A tryptophan sits partway along one helix of this target, a DUF3310 domain-containing protein from Thalassomonas, offering a broad aromatic face to any partner. The site around it is mostly helical, with greasy patches and charged edges. Our binder is a helical miniprotein of 91 residues. All structures here are computed, and every verdict on binding comes from a prediction rather than a measurement.

Target: MKGNNMVKANNKPAPQMSAEFTRLEDWLKVLTSTYSEYPSCSLAKVILYYVGRLMKHEDIMQARDKRCDYFCMHKHWLWLIENTDYRE

Starting binder: MLKELEEKLEEVMEIVLEVAKKGGSDKLREIVELAREMVEDAEDKEIKELLIKLLKEILLKLARRFLDKIGKNSESYEEILEEVEEIVNEN

Here is the predicted structure of the unmutated complex.
């Protein structure tokens, strides 16, 4: 990304992410939104899996803020899985 | 069986895609296409099975919300949703 700043500082283009990365982000949004309504261990595990894929995706190197966000999300979902009683 | 799960999800996706086309929802159509791509991309067997089961429920919920938003005064939409619910409940 030559000469472009991150974060829409007055009509500047956002960092370019591949279609694959954007697709994973869109999917993650659907999964986390569903979890808010229907929490389950299975859904949390799938969410953790896709957060992990986003953290390891090559495009993350050009988006430091997203890398930090997904790192925190990964810790959060791992904690949820380990500390939530999904029985019943 | 994974093949049976995939076949049932495909039925749900086709039904939801029809709802999206008749209702004019590009977003719902795009979500169905993303669901297809995620299942094809998933290589881990356990994740794939979980994803397939979850996607059937998610797609049904999204389709029902869409139909509620535009009004569910069409008998054909209600019949389509009943068919999808039947498929989901079989698993």

The binder meets the target with its second and third helices. Each mutant is built on, and compared with, the best design so far, which we call the template. Replacements are always in the binder, and target residues are marked as such.

Does Met38Leu + Arg65Lys disrupt the binder's association with the target?

Result: Yes, association is predicted to suffer, and the model cannot place the mutant with confidence. In the template, Met38 lies against target Trp27 and Tyr50, while Arg65 forms a salt bridge with target Glu37. Both replacements look mild, but leucine branches where methionine bends, and lysine offers fewer hydrogen bonds than arginine. Either could matter.

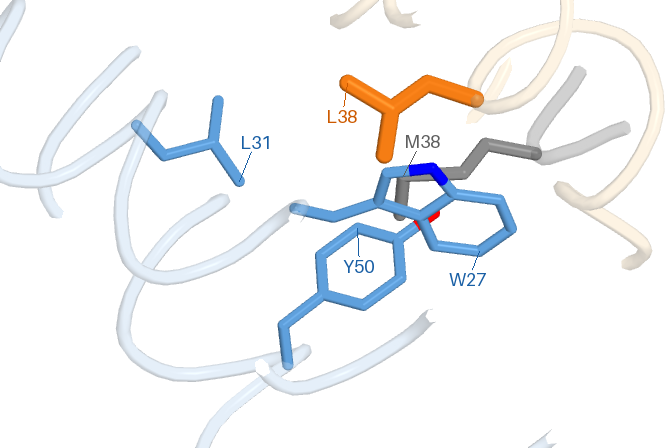
Met38Leu near target Trp27, Leu31 and Tyr50, with the old side chain gray, the new one orange and target residues blue. Dashes in these pictures mark polar contacts in a single prediction; the text counts only contacts that most of the models share.

How does Ala42Leu + Leu55Met + Lys61Pro alter the interaction?

Result: The predicted interaction is diminished, with no reliable docking arrangement. Ala42, in a loop, only grazes target Tyr50, and Leu55 has no lasting contact. Proline is the natural suspect, since it tends to break helices and removes the lysine that rests on target Tyr38.

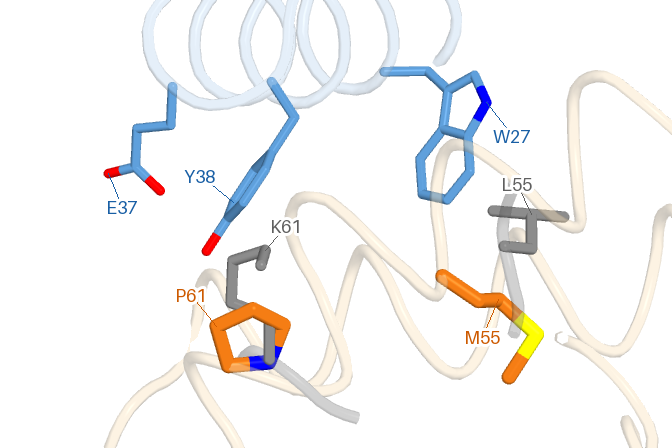
Lys61Pro and Leu55Met laid onto the template's pose, with target Trp27, Glu37 and Tyr38.

Would Met38His + Leu54Ala strengthen the binder's grip?

Result: Yes, predicted binding strengthens, and this mutant becomes the template. His38 keeps the contact with target Trp27 but gives up target Tyr50. On the third helix, Leu54 touched target Leu43 and Val46, whereas Ala54 sits against target Ser42, and binder Ile58 now reaches target Leu43. The smaller side chain may let the helix settle closer, though the two replacements cannot be judged separately.

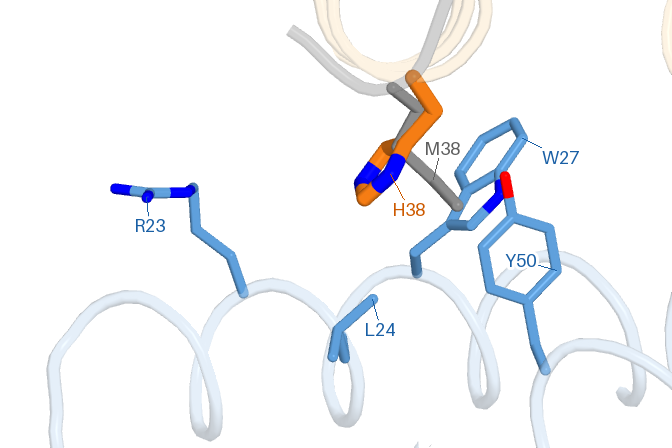
Met38His among target Arg23, Leu24, Trp27 and Tyr50.

Does Ile31Val + Leu51Ile + Glu57Arg disrupt association?

Result: Yes, severely in the prediction, which finds no convincing complex. Ile31 and Leu51 make hydrophobic contacts with target Val30 and Val46 respectively, and Glu57 brushes target Ser40 and Ser42. The mutant shortens one greasy side chain, reshapes another and reverses a charge, so the cause is unresolved.

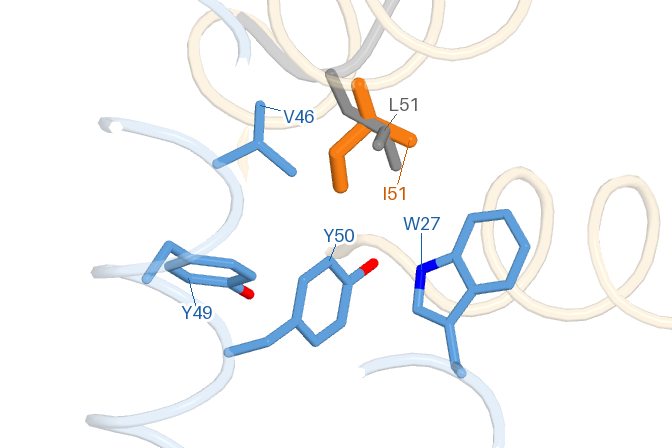
Leu51Ile beside target Trp27, Val46, Tyr49 and Tyr50.

What does Ala35Leu + Arg65Tyr do to the interaction?

Result: The computed interaction is greatly diminished, and the binder's position becomes uncertain. Ala35 sits directly against target Trp27, where a leucine may not fit. Tyrosine, meanwhile, cannot reproduce the salt bridge to target Glu37 made by Arg65, which also leans on target Tyr38 in this template.

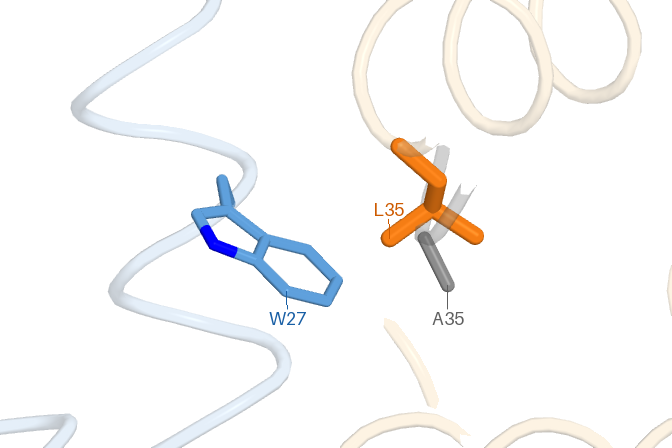
Ala35Leu next to target Trp27.

Would Leu51Val + Ala54Tyr + Arg65Met tighten the grip?

Result: No, the predicted grip is far weaker, with no trustworthy pose. Valine has less reach toward target Val46, tyrosine brings a large ring to the spot where alanine meets target Ser42, and methionine has no charge to offer target Glu37. Any of these could contribute.

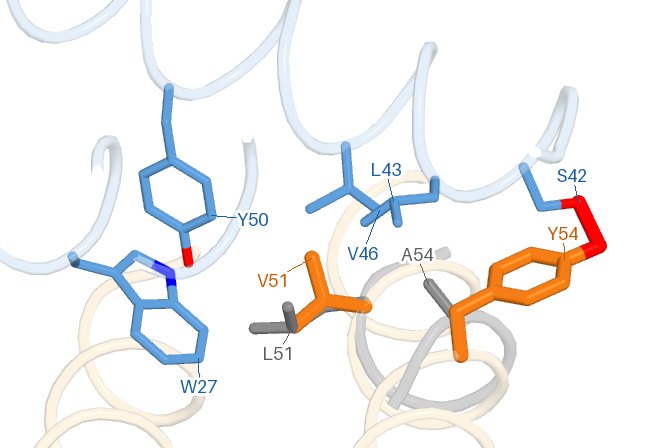
Ala54Tyr and Leu51Val with target Trp27, Ser42, Leu43, Val46 and Tyr50.

Does Leu50Ile + Glu57Gly disrupt association?

Result: Yes, the model predicts a large loss and settles on no clear binding mode. Leu50 lies across target Lys45 and Val46, and isoleucine, branching nearer the backbone, may fit there poorly. Glu57 hardly engages the target, but glycine could loosen its helix.

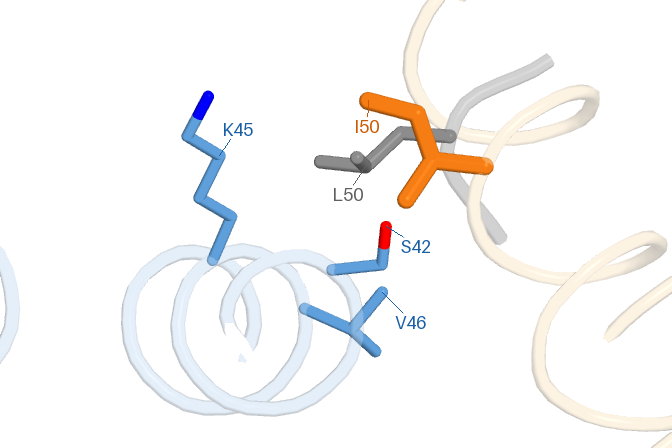
Leu50Ile facing target Ser42, Lys45 and Val46.

How does Lys27Tyr + Leu34Met change the interaction?

Result: The predicted interaction is enhanced, giving a new template. Leu34 touched only target Trp27, while the longer, more flexible Met34 spreads over target Asp26, Trp27 and Val30. Binder position 27 has no consistent contact before or after, so methionine is the likelier contributor, although it is not tested alone.

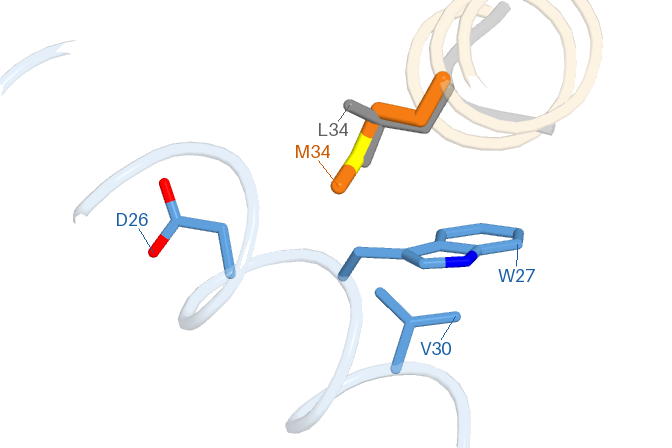
Leu34Met against target Asp26, Trp27 and Val30.

Would Leu9Phe + Ile47Met strengthen the grip?

Result: No, the modelled grip weakens. Met47 meets target Tyr49 just as Ile47 did, and position 9, on the first helix, stays out of the interface. The contacts do not explain the loss.

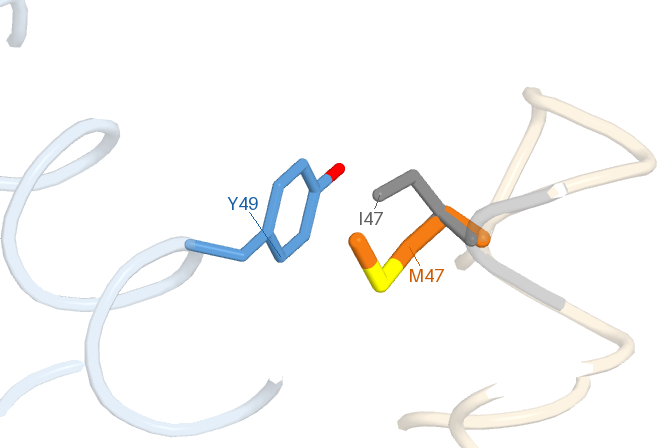
Ile47Met beside target Tyr49.

Does Glu30Lys + Glu37Trp + Asp41Glu disrupt association?

Result: No, association is predicted to improve, and this mutant takes over as the template. Binder Glu37 formed a salt bridge with target Arg23, and Trp37 now lies against that same arginine. Aromatic rings pair well with arginine's flat, charged tip, which may more than repay the lost bridge. Binder position 30 has no stable contact either way, and Glu41 comes near the like charge of target Glu20, where Asp41 had no steady partner. Neither offers an obvious gain.

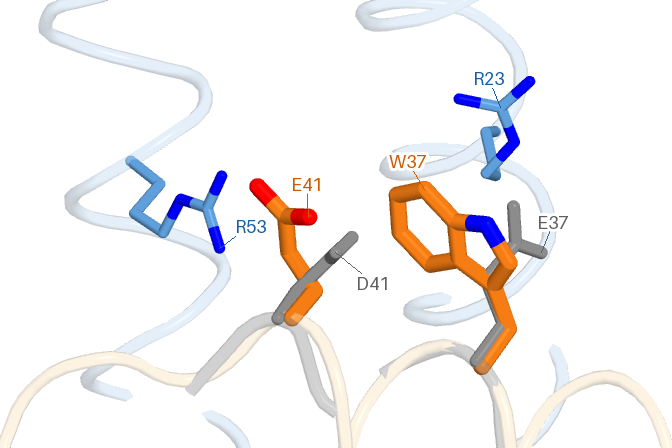
Asp41Glu and Glu37Trp with target Arg23 and Arg53.

How does Ile31Val + Leu50Ile affect the interaction?

Result: The predicted interaction is sharply diminished. Val31 preserves the contact with target Val30. Leu50, however, spans target Ser42, Lys45 and Val46 in this template, and Ile50 retains only the serine, which points to position 50 as the trouble.

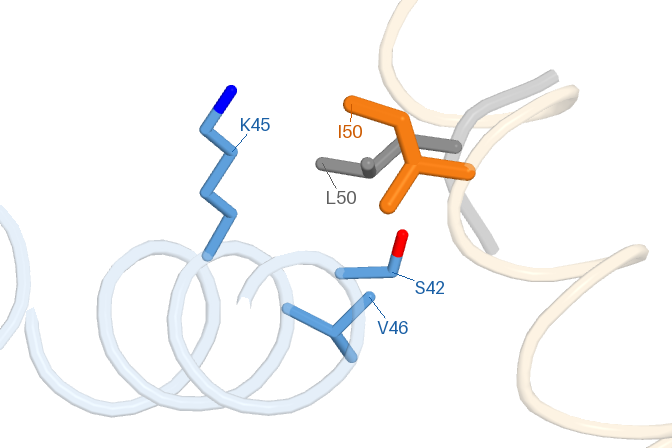
Leu50Ile alongside target Ser42, Lys45 and Val46.

Would Leu50Ile + Glu79Lys firm up the grip?

Result: No, the computed grip is much weaker. Position 79, on the fourth helix, makes no regular contact as either residue, while Ile50 trades leucine's broad footprint for a faint touch on target Val46. Leu50Ile has now fared badly with three different partners, strongly suggesting that shape matters here even between isomers.

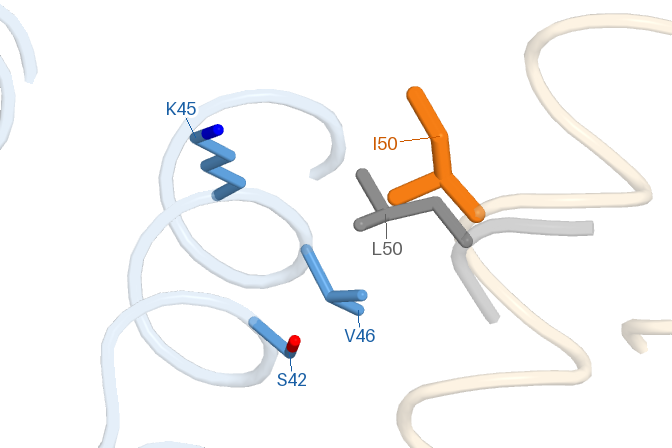
Leu50Ile near target Ser42, Lys45 and Val46.

Does Ala42Leu + Leu51Phe disrupt association?

Result: Yes, predicted association falls steeply, despite new contacts. Leu42 reaches target Tyr49, which alanine did not, and Phe51 adds target Trp27 and Tyr50 to leucine's contact with target Val46. Farther along the helix, Arg65 stops nestling against target Glu37. The extra bulk may prop the surfaces apart.

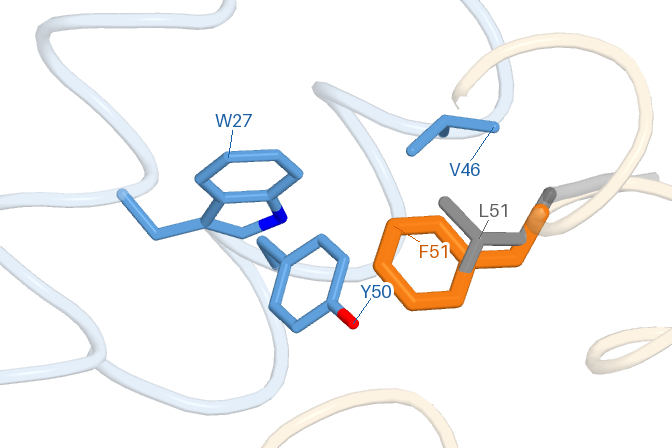
Leu51Phe among target Trp27, Val46 and Tyr50.

What does Ala35Leu + Glu57Arg + Ile58Met do to the interaction?

Result: The modelled interaction is much diminished, and the binder shifts on the target. Leu35 still meets target Trp27, but Arg57 loses glutamate's slight contact with target Ser40, and Met58 keeps target Thr34 while letting go of target Leu43. As with the earlier Ala35Leu mutant, crowding at the tryptophan is plausible but unproven.

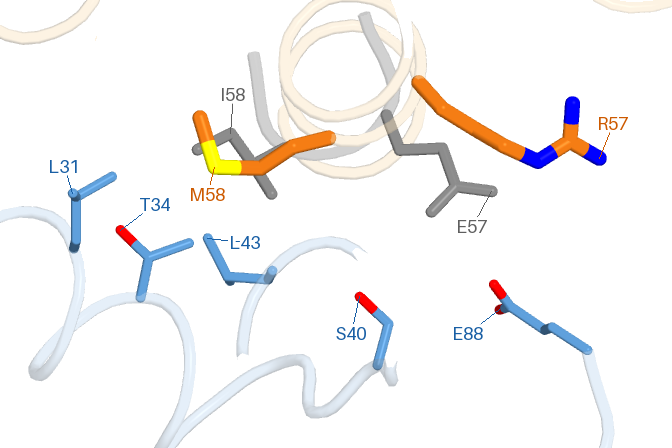
Ile58Met and Glu57Arg with target Leu31, Thr34, Ser40, Leu43 and Glu88.

Would Ala54Glu + Leu62Phe strengthen the grip?

Result: No, predicted binding weakens. Glu54 keeps target Ser42, adds target Leu43 and hydrogen-bonds to target Ser40. Phe62 finds target Val30, where leucine only skimmed target Thr34, and His38 gains target Leu24. Against this, Leu50 loses target Val46 and Arg65 fits less snugly against target Glu37. The new contacts seem to cost more useful old ones.

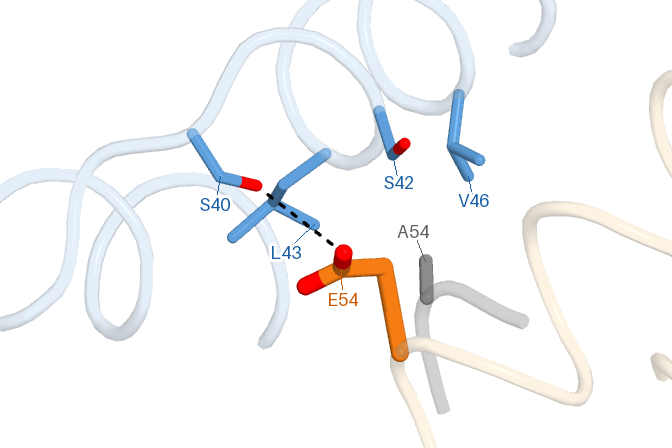
Ala54Glu beside target Ser40, Ser42, Leu43 and Val46.

Does Ile31Leu + His38Leu + Leu55Phe disrupt association?

Result: Yes, the predicted loss is large. Binder Leu31 only grazes target Val30 and Thr34, Leu38 swaps target Arg23 for target Tyr50, and Phe55 leaves target Trp27 for target Leu31. Binder Tyr27, Met34 and Trp37 pick up contacts, but Ala35 loses target Trp27, Met34 loses target Asp26, and Arg65 eases away from target Glu37. The fit around the target's tryptophan is rearranged, apparently for the worse.

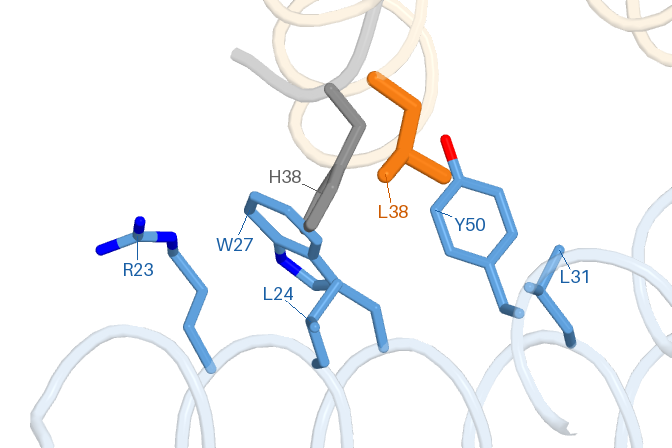
His38Leu with target Arg23, Leu24, Trp27, Leu31 and Tyr50.

How does Ile31Tyr + His38Glu + Ile47Trp alter the interaction?

Result: The predicted interaction is greatly diminished, though the new contacts look attractive. Tyr31 keeps target Val30. Glu38 gives up target Arg23 but holds target Trp27, hydrogen-bonds to target Tyr50 and forms a salt bridge with target Arg53. Trp47 extends from target Tyr49 to Val46 and Tyr50. Yet Met34 loses target Val30 and Leu50 loses target Val46, suggesting that the large rings displace their neighbors.

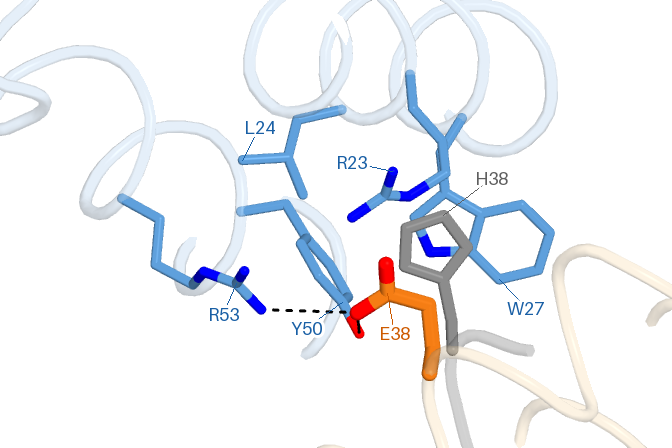
His38Glu among target Arg23, Leu24, Trp27, Tyr50 and Arg53.

Would Ala54Lys + Arg65Ile strengthen the grip?

Result: No, the expected grip is far weaker, and no dependable pose emerges. Lysine puts a long, charged chain where alanine abuts target Ser42, and isoleucine cannot form the salt bridge with target Glu37. Either could be responsible.

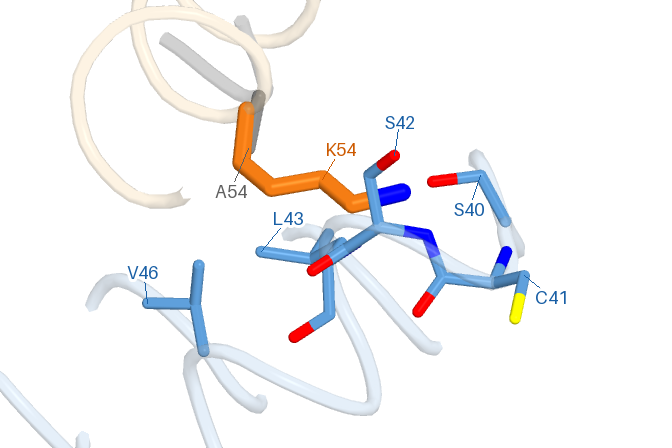
Ala54Lys laid onto the template's pose, with target Ser40, Cys41, Ser42, Leu43 and Val46.

Does Trp37Glu + His38Ala disrupt association?

Result: Yes, association is predicted to weaken. The restored binder Glu37 scarcely reaches target Arg23. Ala38 keeps target Trp27 but loses the arginine, and Ala35 also slips off the tryptophan. This supports the idea that the binder's two rings help cover this patch, without separating their roles.

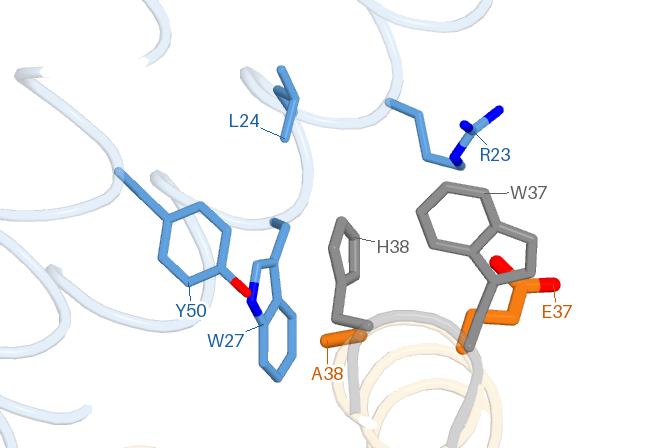
His38Ala and Trp37Glu with target Arg23, Leu24, Trp27 and Tyr50.

The best design overall is therefore the template carrying Met38His + Leu54Ala, Lys27Tyr + Leu34Met and Glu30Lys + Glu37Trp + Asp41Glu. Its predicted binding is far better than that of the starting binder, and its interface is modelled with confidence.

Final binder: MLKELEEKLEEVMEIVLEVAKKGGSDYLRKIVEMARWHVEEAEDKEIKELLIKALKEILLKLARRFLDKIGKNSESYEEILEEVEEIVNEN

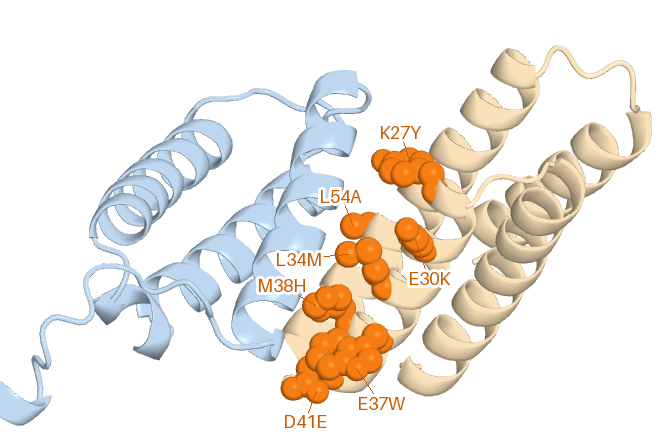
The final complex, with the target pale blue, the binder pale orange and side chains that differ from the start as orange spheres.

So what does this target want? The predictions favor a close wrap around target Trp27, with flexible Met34, small Ala35, the His38 ring and Leu55. Beside it, they favor aromatic Trp37 against target Arg23, and Ile31 against target Val30.

Along the binder's third helix, they favor aliphatic side chains of particular shapes: Ile47 on target Tyr49, Leu50 and Leu51 on target Val46, and Ile58 on target Thr34 and Leu43, with a small alanine at 54 facing target Ser42. Farther on, Lys61 rests on target Tyr38 and Arg65 pairs with target Glu37. Every mutant that replaces this arginine loses its reliable pose, though each carries other replacements too.

The predictions argue against isoleucine at 50 and, less directly, against extra bulk at 35, 51 and 54 or helix breakers in the third helix. They also warn against collecting contacts for their own sake, since several mutants gain new ones, disturb the existing fit and are predicted to bind worse.